Biochemist: The target is the XisI protein from Cyanobacteriota: MDSLERYKQIVMDLLNDYANIPIANEIDIHNEVLFDNTHNRYILLSLGWSKGQRIHHIVMHIDIIDGQVWIQANNTDRLIAEELVEIGIPAKDIVLGLQSPEVRPHTGYGDSHASQQHTPLSA

The starting binder is a nanobody, numbered sequentially along its chain: EVQLVESGGRLVRTGGSLRLSCAASGRTSSILATGWFRQAPGKEREVVAAIGARSGHTWHADFVKGRFTISRDNAKNTVYLQMNSLKPEDTAVYYCAARDRPSDIEDMDYWGQGTQVTVSS

Predicted starting complex, target first:
């Protein structure tokens, strides 16, 4: 099985699991997933209305870049990197995108392949 | 050490349903993830589904999505595979496997002896 396709499936399944959890005490707020399998961008949004106030924000944002799963945003109390490791993505293939490049070597997760490679990005 | 024992495999007709069980014993608190694998005669073993021990997060291979569901009962240290809409190509020995360390989904530390599932036409 191609590891890229496996990582896509794991990420989509994880975000769908979270999207299917009802939001307690917020009847007019729901979670919604947006998946771009062309560019490997995966987003969980929360949207709706609470007490006359518009709710629209990113809950989780995960990218797959050069074979690595990037956690770009996590606005929950869940330890998403640990959950990905638990299901079967090696820690070296997880990048904490919300941490600075200087911090990442000290986290136990991977560093960017692009920062370590002399490979031009071309369109 | 962790020991895994599968049960529930049998002969079933096309379109039928079956539930496999994987009972874990030993140092079960160390388990990070449990998965189901299958191997048909003359074919390579392939991962079918996996479940995280703490999160309960699941993963299913494309060829079983919508038909098979992995689940768990932590009180019994047991993981299940509910198999619906069975097809002859699902015929295989099904293995339960577990790992107690971070690794690839297919890189498992402990294996059961397997249970035969046969789906007749």
């Amino acid at each position: 099985m191609d590891s890229l396709e496996r990582y896509k499936q794991i990420v989509m399944d994880l975000l769908n699991d979270y999207a299917n959890i009802p939001i307690a005490n917020e009847i007019d707020i729901h979670n919604e997933v947006l998946f771009d399998n062309t560019h490997n961008r995966y987003i969980l949004l929360s949207l709706g209305w609470s007490k006359g106030q518009r709710i629209h924000h990113i809950v989780m944002h995960i990218d797959i870049i050069d074979g690595q799963v990037w956690i770009q945003a996590n606005n929950t109390d869940r330890l998403i990197a640990e959950e990905l490791v638990e299901i079967g993505i090696p820690a070296k293939d997880i990048v904490l995108g919300l941490q600075s490049p200087e911090v990442r070597p000290h986290t136990g997760y991977g560093d960017s392949h692009a920062s370590q490679q002399h490979t031009p990005l071309s369109a | 050490e962790v020991q895994l024992v599968e049960s529930g495999g049998r002969l079933v007709r096309t379109g039928g349903s079956l539930r496999l069980s994987c009972a874990a014993s030993g140092r079960t608190s160390s388990i990070l993830a449990t998965g189901w694998f299958r191997q048909a005669p003359g074919k390579e073993r392939e991962v079918v589904a996996a479940i995280g021990a703490r999160s309960g997060h699941t993963w299913h291979a494309d060829f079983v999505k919508g038909r098979f569901t992995i689940s768990r009962d932590n009180a019994k240290n047991t993981v299940y595979l509910q198999m619906n809409s069975l097809k002859p190509e699902d015929t295989a020995v099904y293995y339960c496997a577990a790992r107690d360390r971070p690794s690839d989904i297919e890189d498992m530390d402990y294996w059961g002896q397997g249970t035969q599932v046969t789906v007749s036409s």

Where do they meet?

Structural biologist: Around two helical stretches of the target, R6 to L14 and E83 to I87, and loop residues M1, G88 and P90. Every structure and binding outcome here is a computational prediction, not a measured result.

Biochemist: What does S103V+I105R do to the binder?

Structural biologist: It ranks far lower than the start. In CDR3, S103 only grazes the target, while I105 rests against target R6 and makes a backbone hydrogen bond with G88. An arginine beside R6 may be repelled, but the mutant cannot be placed reliably, and either mutation could be responsible.

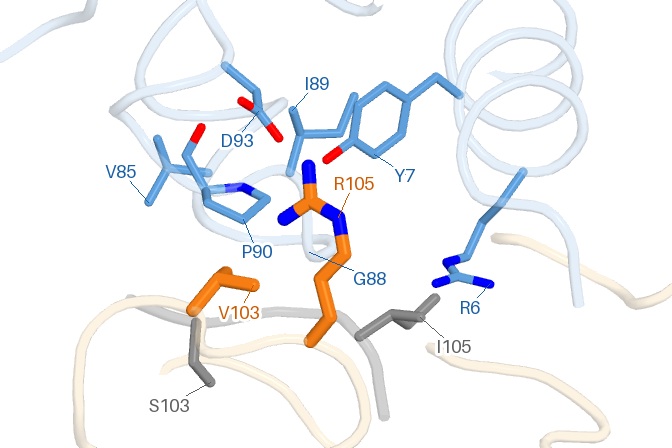
S103V+I105R near target R6, G88 and P90, with old side chains gray, new ones orange and target residues blue. Dashes in these pictures mark polar contacts in a single prediction; a bond that most other predictions lack is treated as absent in the text.

Biochemist: And I51F+T58F?

Structural biologist: That is a poorer predicted binder, so the start stays. Both original CDR2 residues skim target I87, and T58 also D13 and D17. Two rings may crowd the loop, though the mutant's placement is too uncertain to tell.

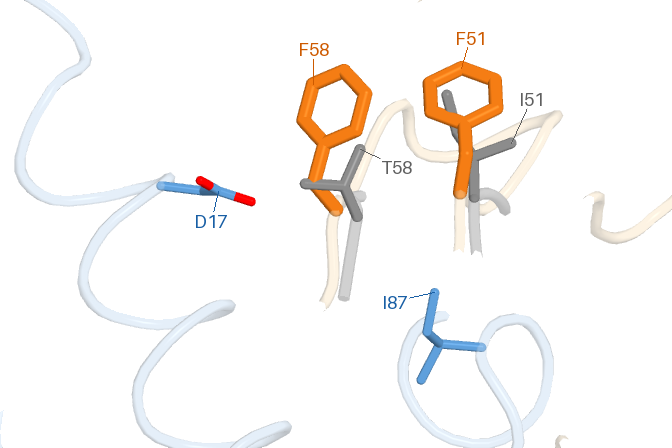
I51F+T58F with target D17 and I87.

Biochemist: What about W59V+S103Q?

Structural biologist: It comes out ahead in the prediction and becomes the best design so far. Valine keeps the tryptophan's packing against target Q9, I10 and I87, but gives up M1, R6 and the hydrogen bond to Q9. Binder position 103 stays peripheral. Packing also thins elsewhere, so the contacts don't explain the gain.

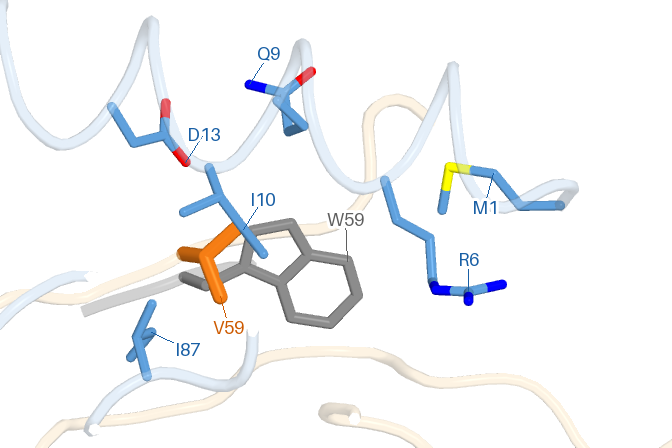
W59V among target R6, Q9, I10 and I87.

Biochemist: Suppose that design takes A33N+G52K.

Structural biologist: It is much less likely to bind, by the model. Binder A33 and G52 are tiny residues just reaching target E86. Larger ones may not fit there, but no dependable structure emerges to confirm it.

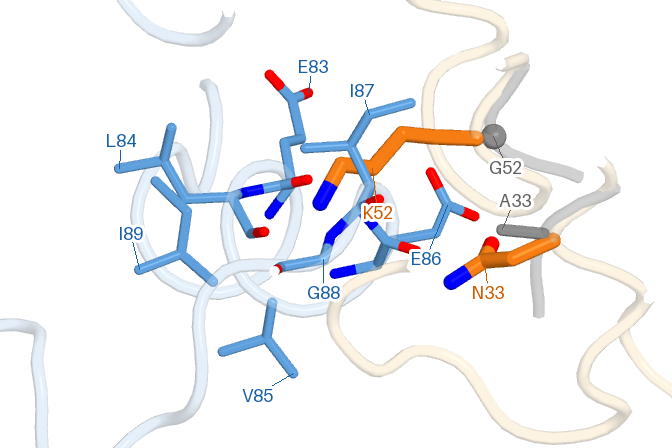
A33N+G52K beside target E86 and I87.

Biochemist: How does L32I+E106D fare?

Structural biologist: It is far inferior by the score. Position 32, in CDR1, brushes target E86 either way. The shorter aspartate at binder 106 loses the salt bridge to target R6, and binder D104 loses its own too. That seems the likelier cause, although the mutations come together.

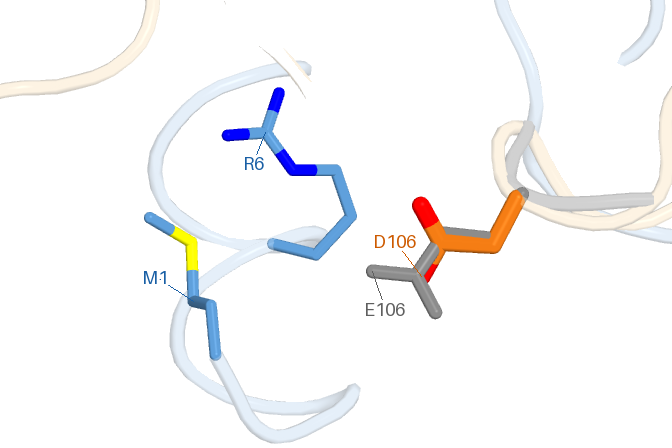
E106D with target M1 and R6.

Biochemist: And V59W alone?

Structural biologist: It ranks lower, so valine stays. Tryptophan again reaches target R6, as does binder I105, yet the extra contact brings no benefit. This isolates a preference for valine over tryptophan, perhaps because the double ring fits awkwardly.

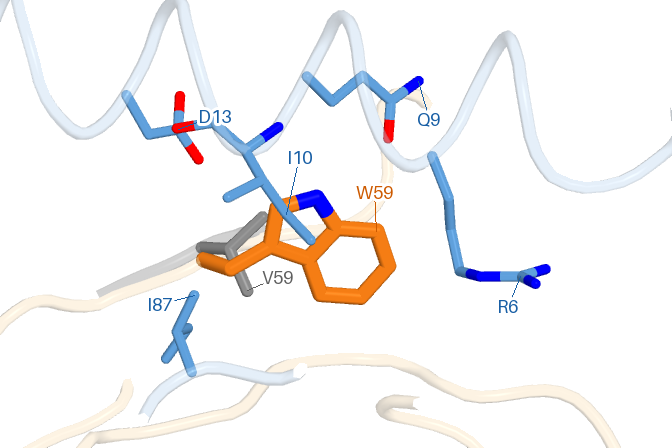
V59W against target R6, Q9, I10 and I87.

Biochemist: What happens with L32Y+P102E?

Structural biologist: The mutant comes out behind in the prediction. Two glancing contacts become closer packing, tyrosine against target E86 and glutamate against V85. Bringing a negative charge toward this acidic helix may outweigh that.

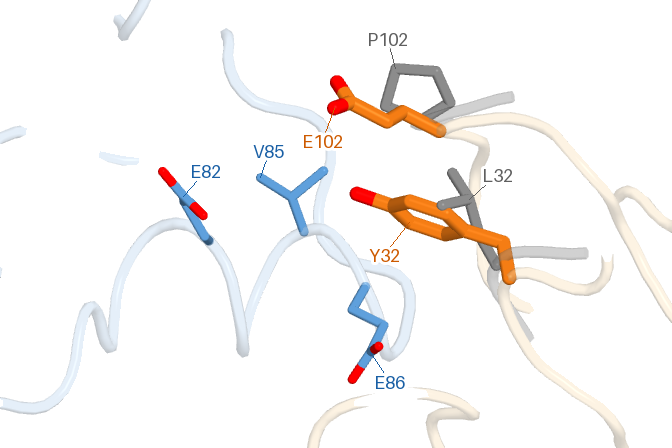
L32Y+P102E near target E82, V85 and E86.

Biochemist: And V59H?

Structural biologist: That is a better predicted binder, and it is carried forward. Histidine retains the packing against target Q9, I10 and I87 and adds a hydrogen bond to D13, while binder K65 gains one to target Q9. A compact polar ring seems to suit this partly polar surface.

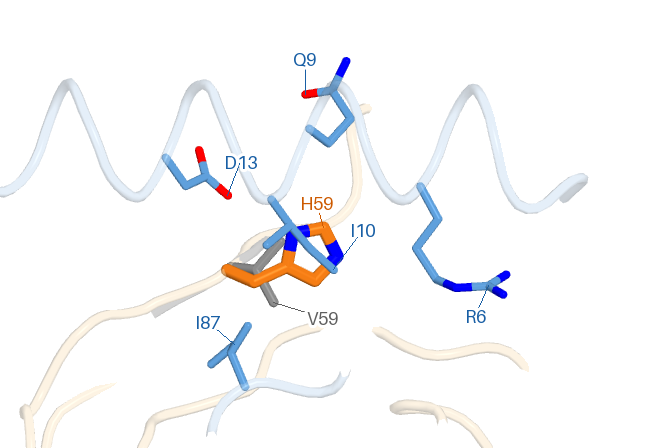
V59H with target Q9, I10, D13 and I87.

Biochemist: What does A53K do?

Structural biologist: It ranks about level, and alanine stays. This CDR2 position hydrogen-bonds to target E86 through the backbone, which either residue can do.

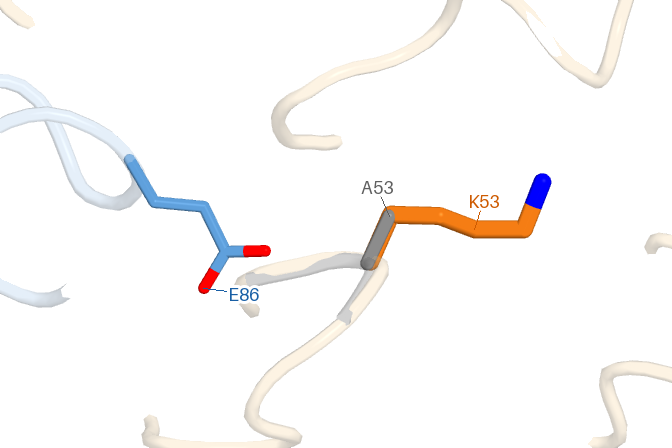
A53K beside target E86.

Biochemist: How about H57R+T58F?

Structural biologist: It falls far behind in the prediction. In CDR2, H57 hydrogen-bonds to target D17, Y18 and E83; arginine forms salt bridges with the two acids but loses Y18. Backbone hydrogen bonds from binder 58 to target D17 and from binder A53 to target E86 also vanish. The charge pairs apparently cannot compensate.

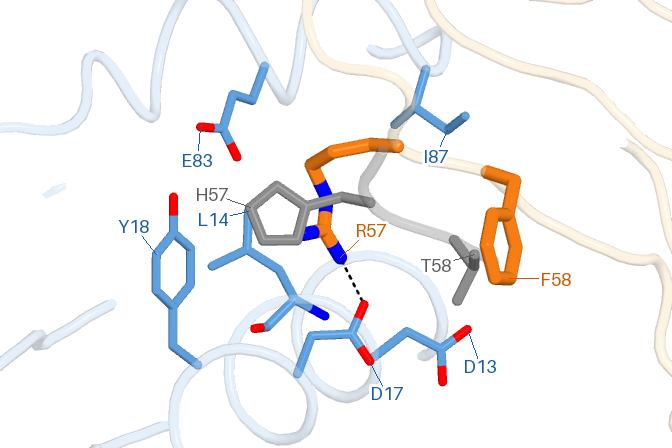
H57R+T58F among target D17, Y18, E83 and I87.

Biochemist: And R99K?

Structural biologist: By the model, it is less likely to bind. This CDR3 arginine hydrogen-bonds to the target backbone at E86 and I87. Lysine shifts to V85 and E86, and some CDR2 contacts drop away. Arginine's broad, flat tip may hold a geometry that charge alone cannot.

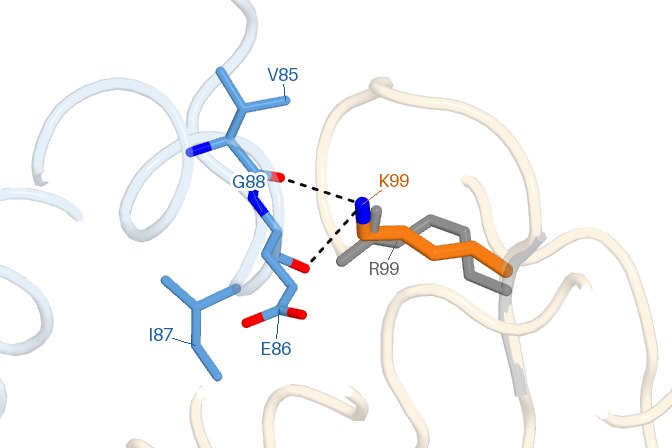
R99K facing target V85, E86 and I87.

Biochemist: What about S55K+D104W?

Structural biologist: It is a far poorer predicted binder, with no trustworthy placement. The mutations remove the serine that hydrogen-bonds to target E86 and the aspartate paired with target R6. Either loss could matter.

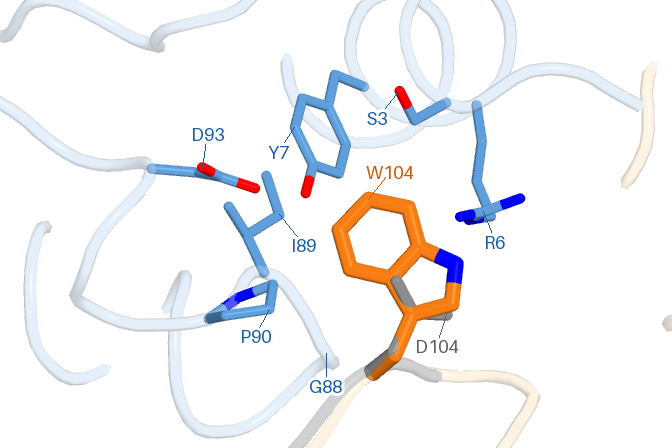
D104W near target R6, Y7 and P90.

Biochemist: And H57L+I105M?

Structural biologist: It is superior by the score and becomes the best design so far. Leucine trades the histidine's hydrogen bonds for contact with target I87, keeping L14 and E83. Methionine preserves the contacts with target R6 and G88 and extends to I10 and I87. Both plausibly bury more nonpolar surface, so neither gets sole credit.

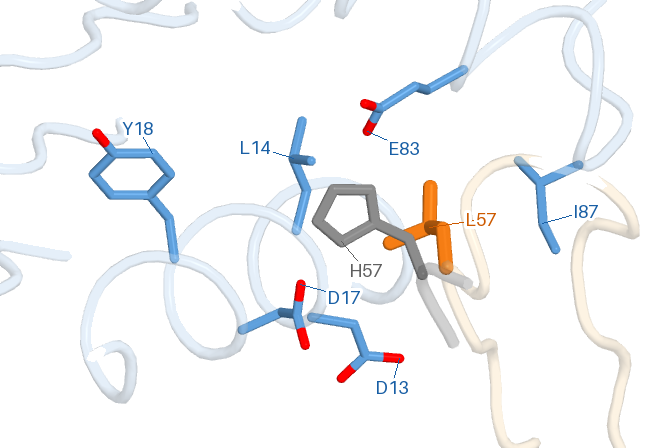
H57L among target L14, D17, E83 and I87.

Biochemist: What does A33G+M105I do to that design?

Structural biologist: It ranks lower. Binder 33 remains marginal beside target E86, while isoleucine falls short of target I10 and I87. That suggests methionine's reach matters, though glycine could also loosen CDR1.

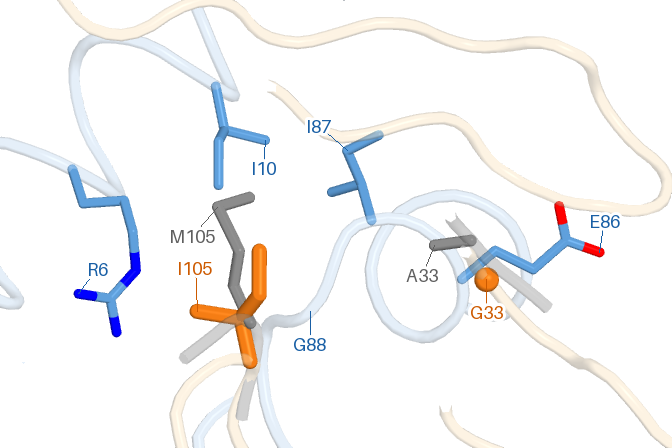
A33G+M105I with target R6, I10, E86 and I87.

Biochemist: And P102R+D104K?

Structural biologist: That mutant is inferior by the score. The salt bridge from binder D104 to target R6 disappears and the nanobody sits differently, with the lysine against target H30 and the arginine near N16, N20 and V33. A more positive CDR3 may be unwelcome beside target R6.

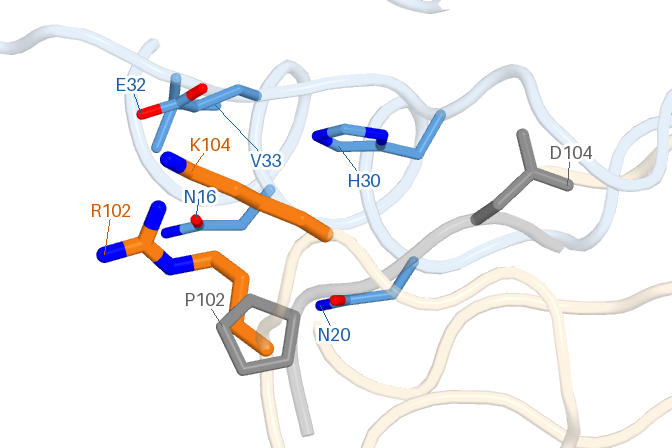
P102R+D104K near target N16, N20, H30 and V33.

Biochemist: How does A53Y+M105Y compare?

Structural biologist: It comes out far behind in the prediction. Binder 53 hardly meets target E86 either way. Tyrosine at 105 keeps target R6 and G88 but misses I10 and I87, and binder R99 loses its bond to target I87. A rigid ring may be unable to follow methionine's path.

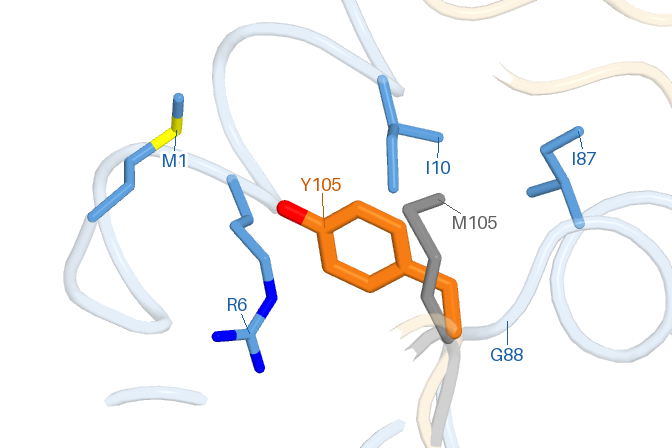
M105Y with target R6, I10, I87 and G88.

Biochemist: And M105V?

Structural biologist: It is a poorer predicted binder. The backbone hydrogen bond with target G88 survives, but the residue's packing is gone. As a lone mutation, it supports a long, flexible side chain here.

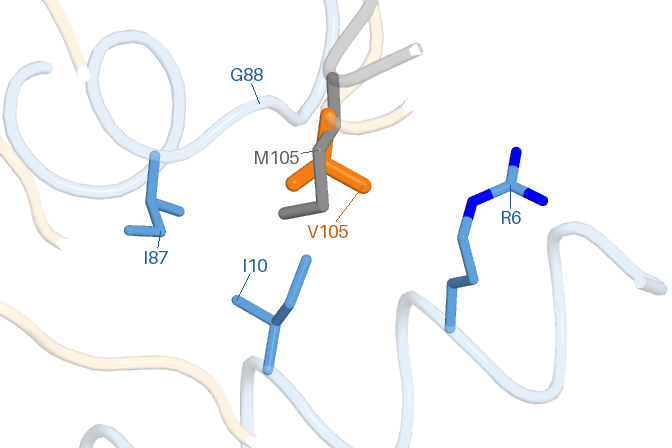
M105V beside target R6, I10, I87 and G88.

Biochemist: What about S55K+G56K?

Structural biologist: It ranks lower. Binder K55 gains a salt bridge with target E82 but loses serine's side-chain hydrogen bond to E86, and binder K56 finds no lasting partner. Losing that bond, or glycine's flexibility, may cost more than the bridge returns.

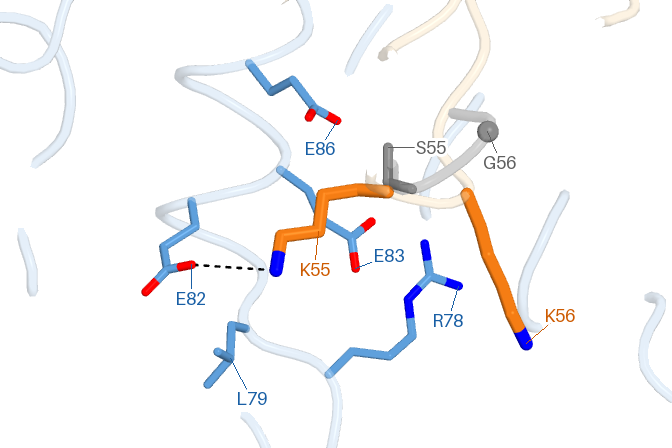
S55K+G56K near target E82, E83 and E86.

Biochemist: Which design leads overall?

Structural biologist: The one carrying H57L+W59H+S103Q+I105M. It ranks far higher than the start, and its interface is predicted with moderate confidence: EVQLVESGGRLVRTGGSLRLSCAASGRTSSILATGWFRQAPGKEREVVAAIGARSGLTHHADFVKGRFTISRDNAKNTVYLQMNSLKPEDTAVYYCAARDRPQDMEDMDYWGQGTQVTVSS

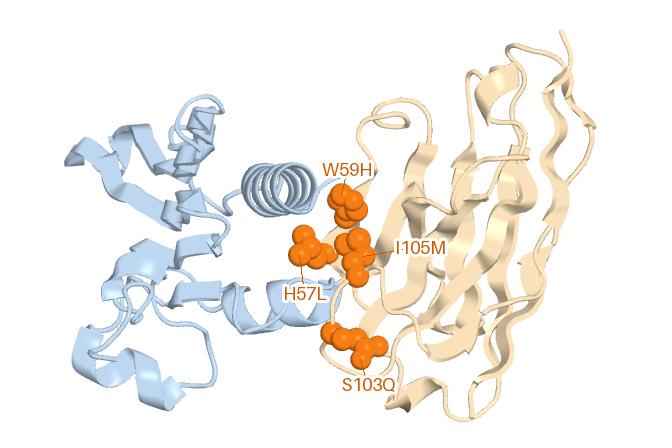
The final complex, with the target pale blue, the binder pale orange and side chains that differ from the start as orange spheres.

Biochemist: So what does this target want from a binder?

Structural biologist: The predictions favor nonpolar packing on target I10, L14 and I87, surrounded by polar contacts. On the binder, that means flexible methionine at 105, accompanied by leucine at 57, and histidine at 59 ahead of valine or tryptophan. Binder S55 hydrogen-bonds to target E86, and binder R99 to the backbone there. Binder D104 and E106 pair with target R6, and binder K65 with target D13.

They disfavor shortening binder 105 or replacing R99 with lysine. From paired mutations, and so less certainly, they also disfavor a shorter acid at 106, positive charge at 102, 104 or 105, and bulk at 33, 52 or 58. An extra contact or salt bridge does not by itself make a better predicted binder.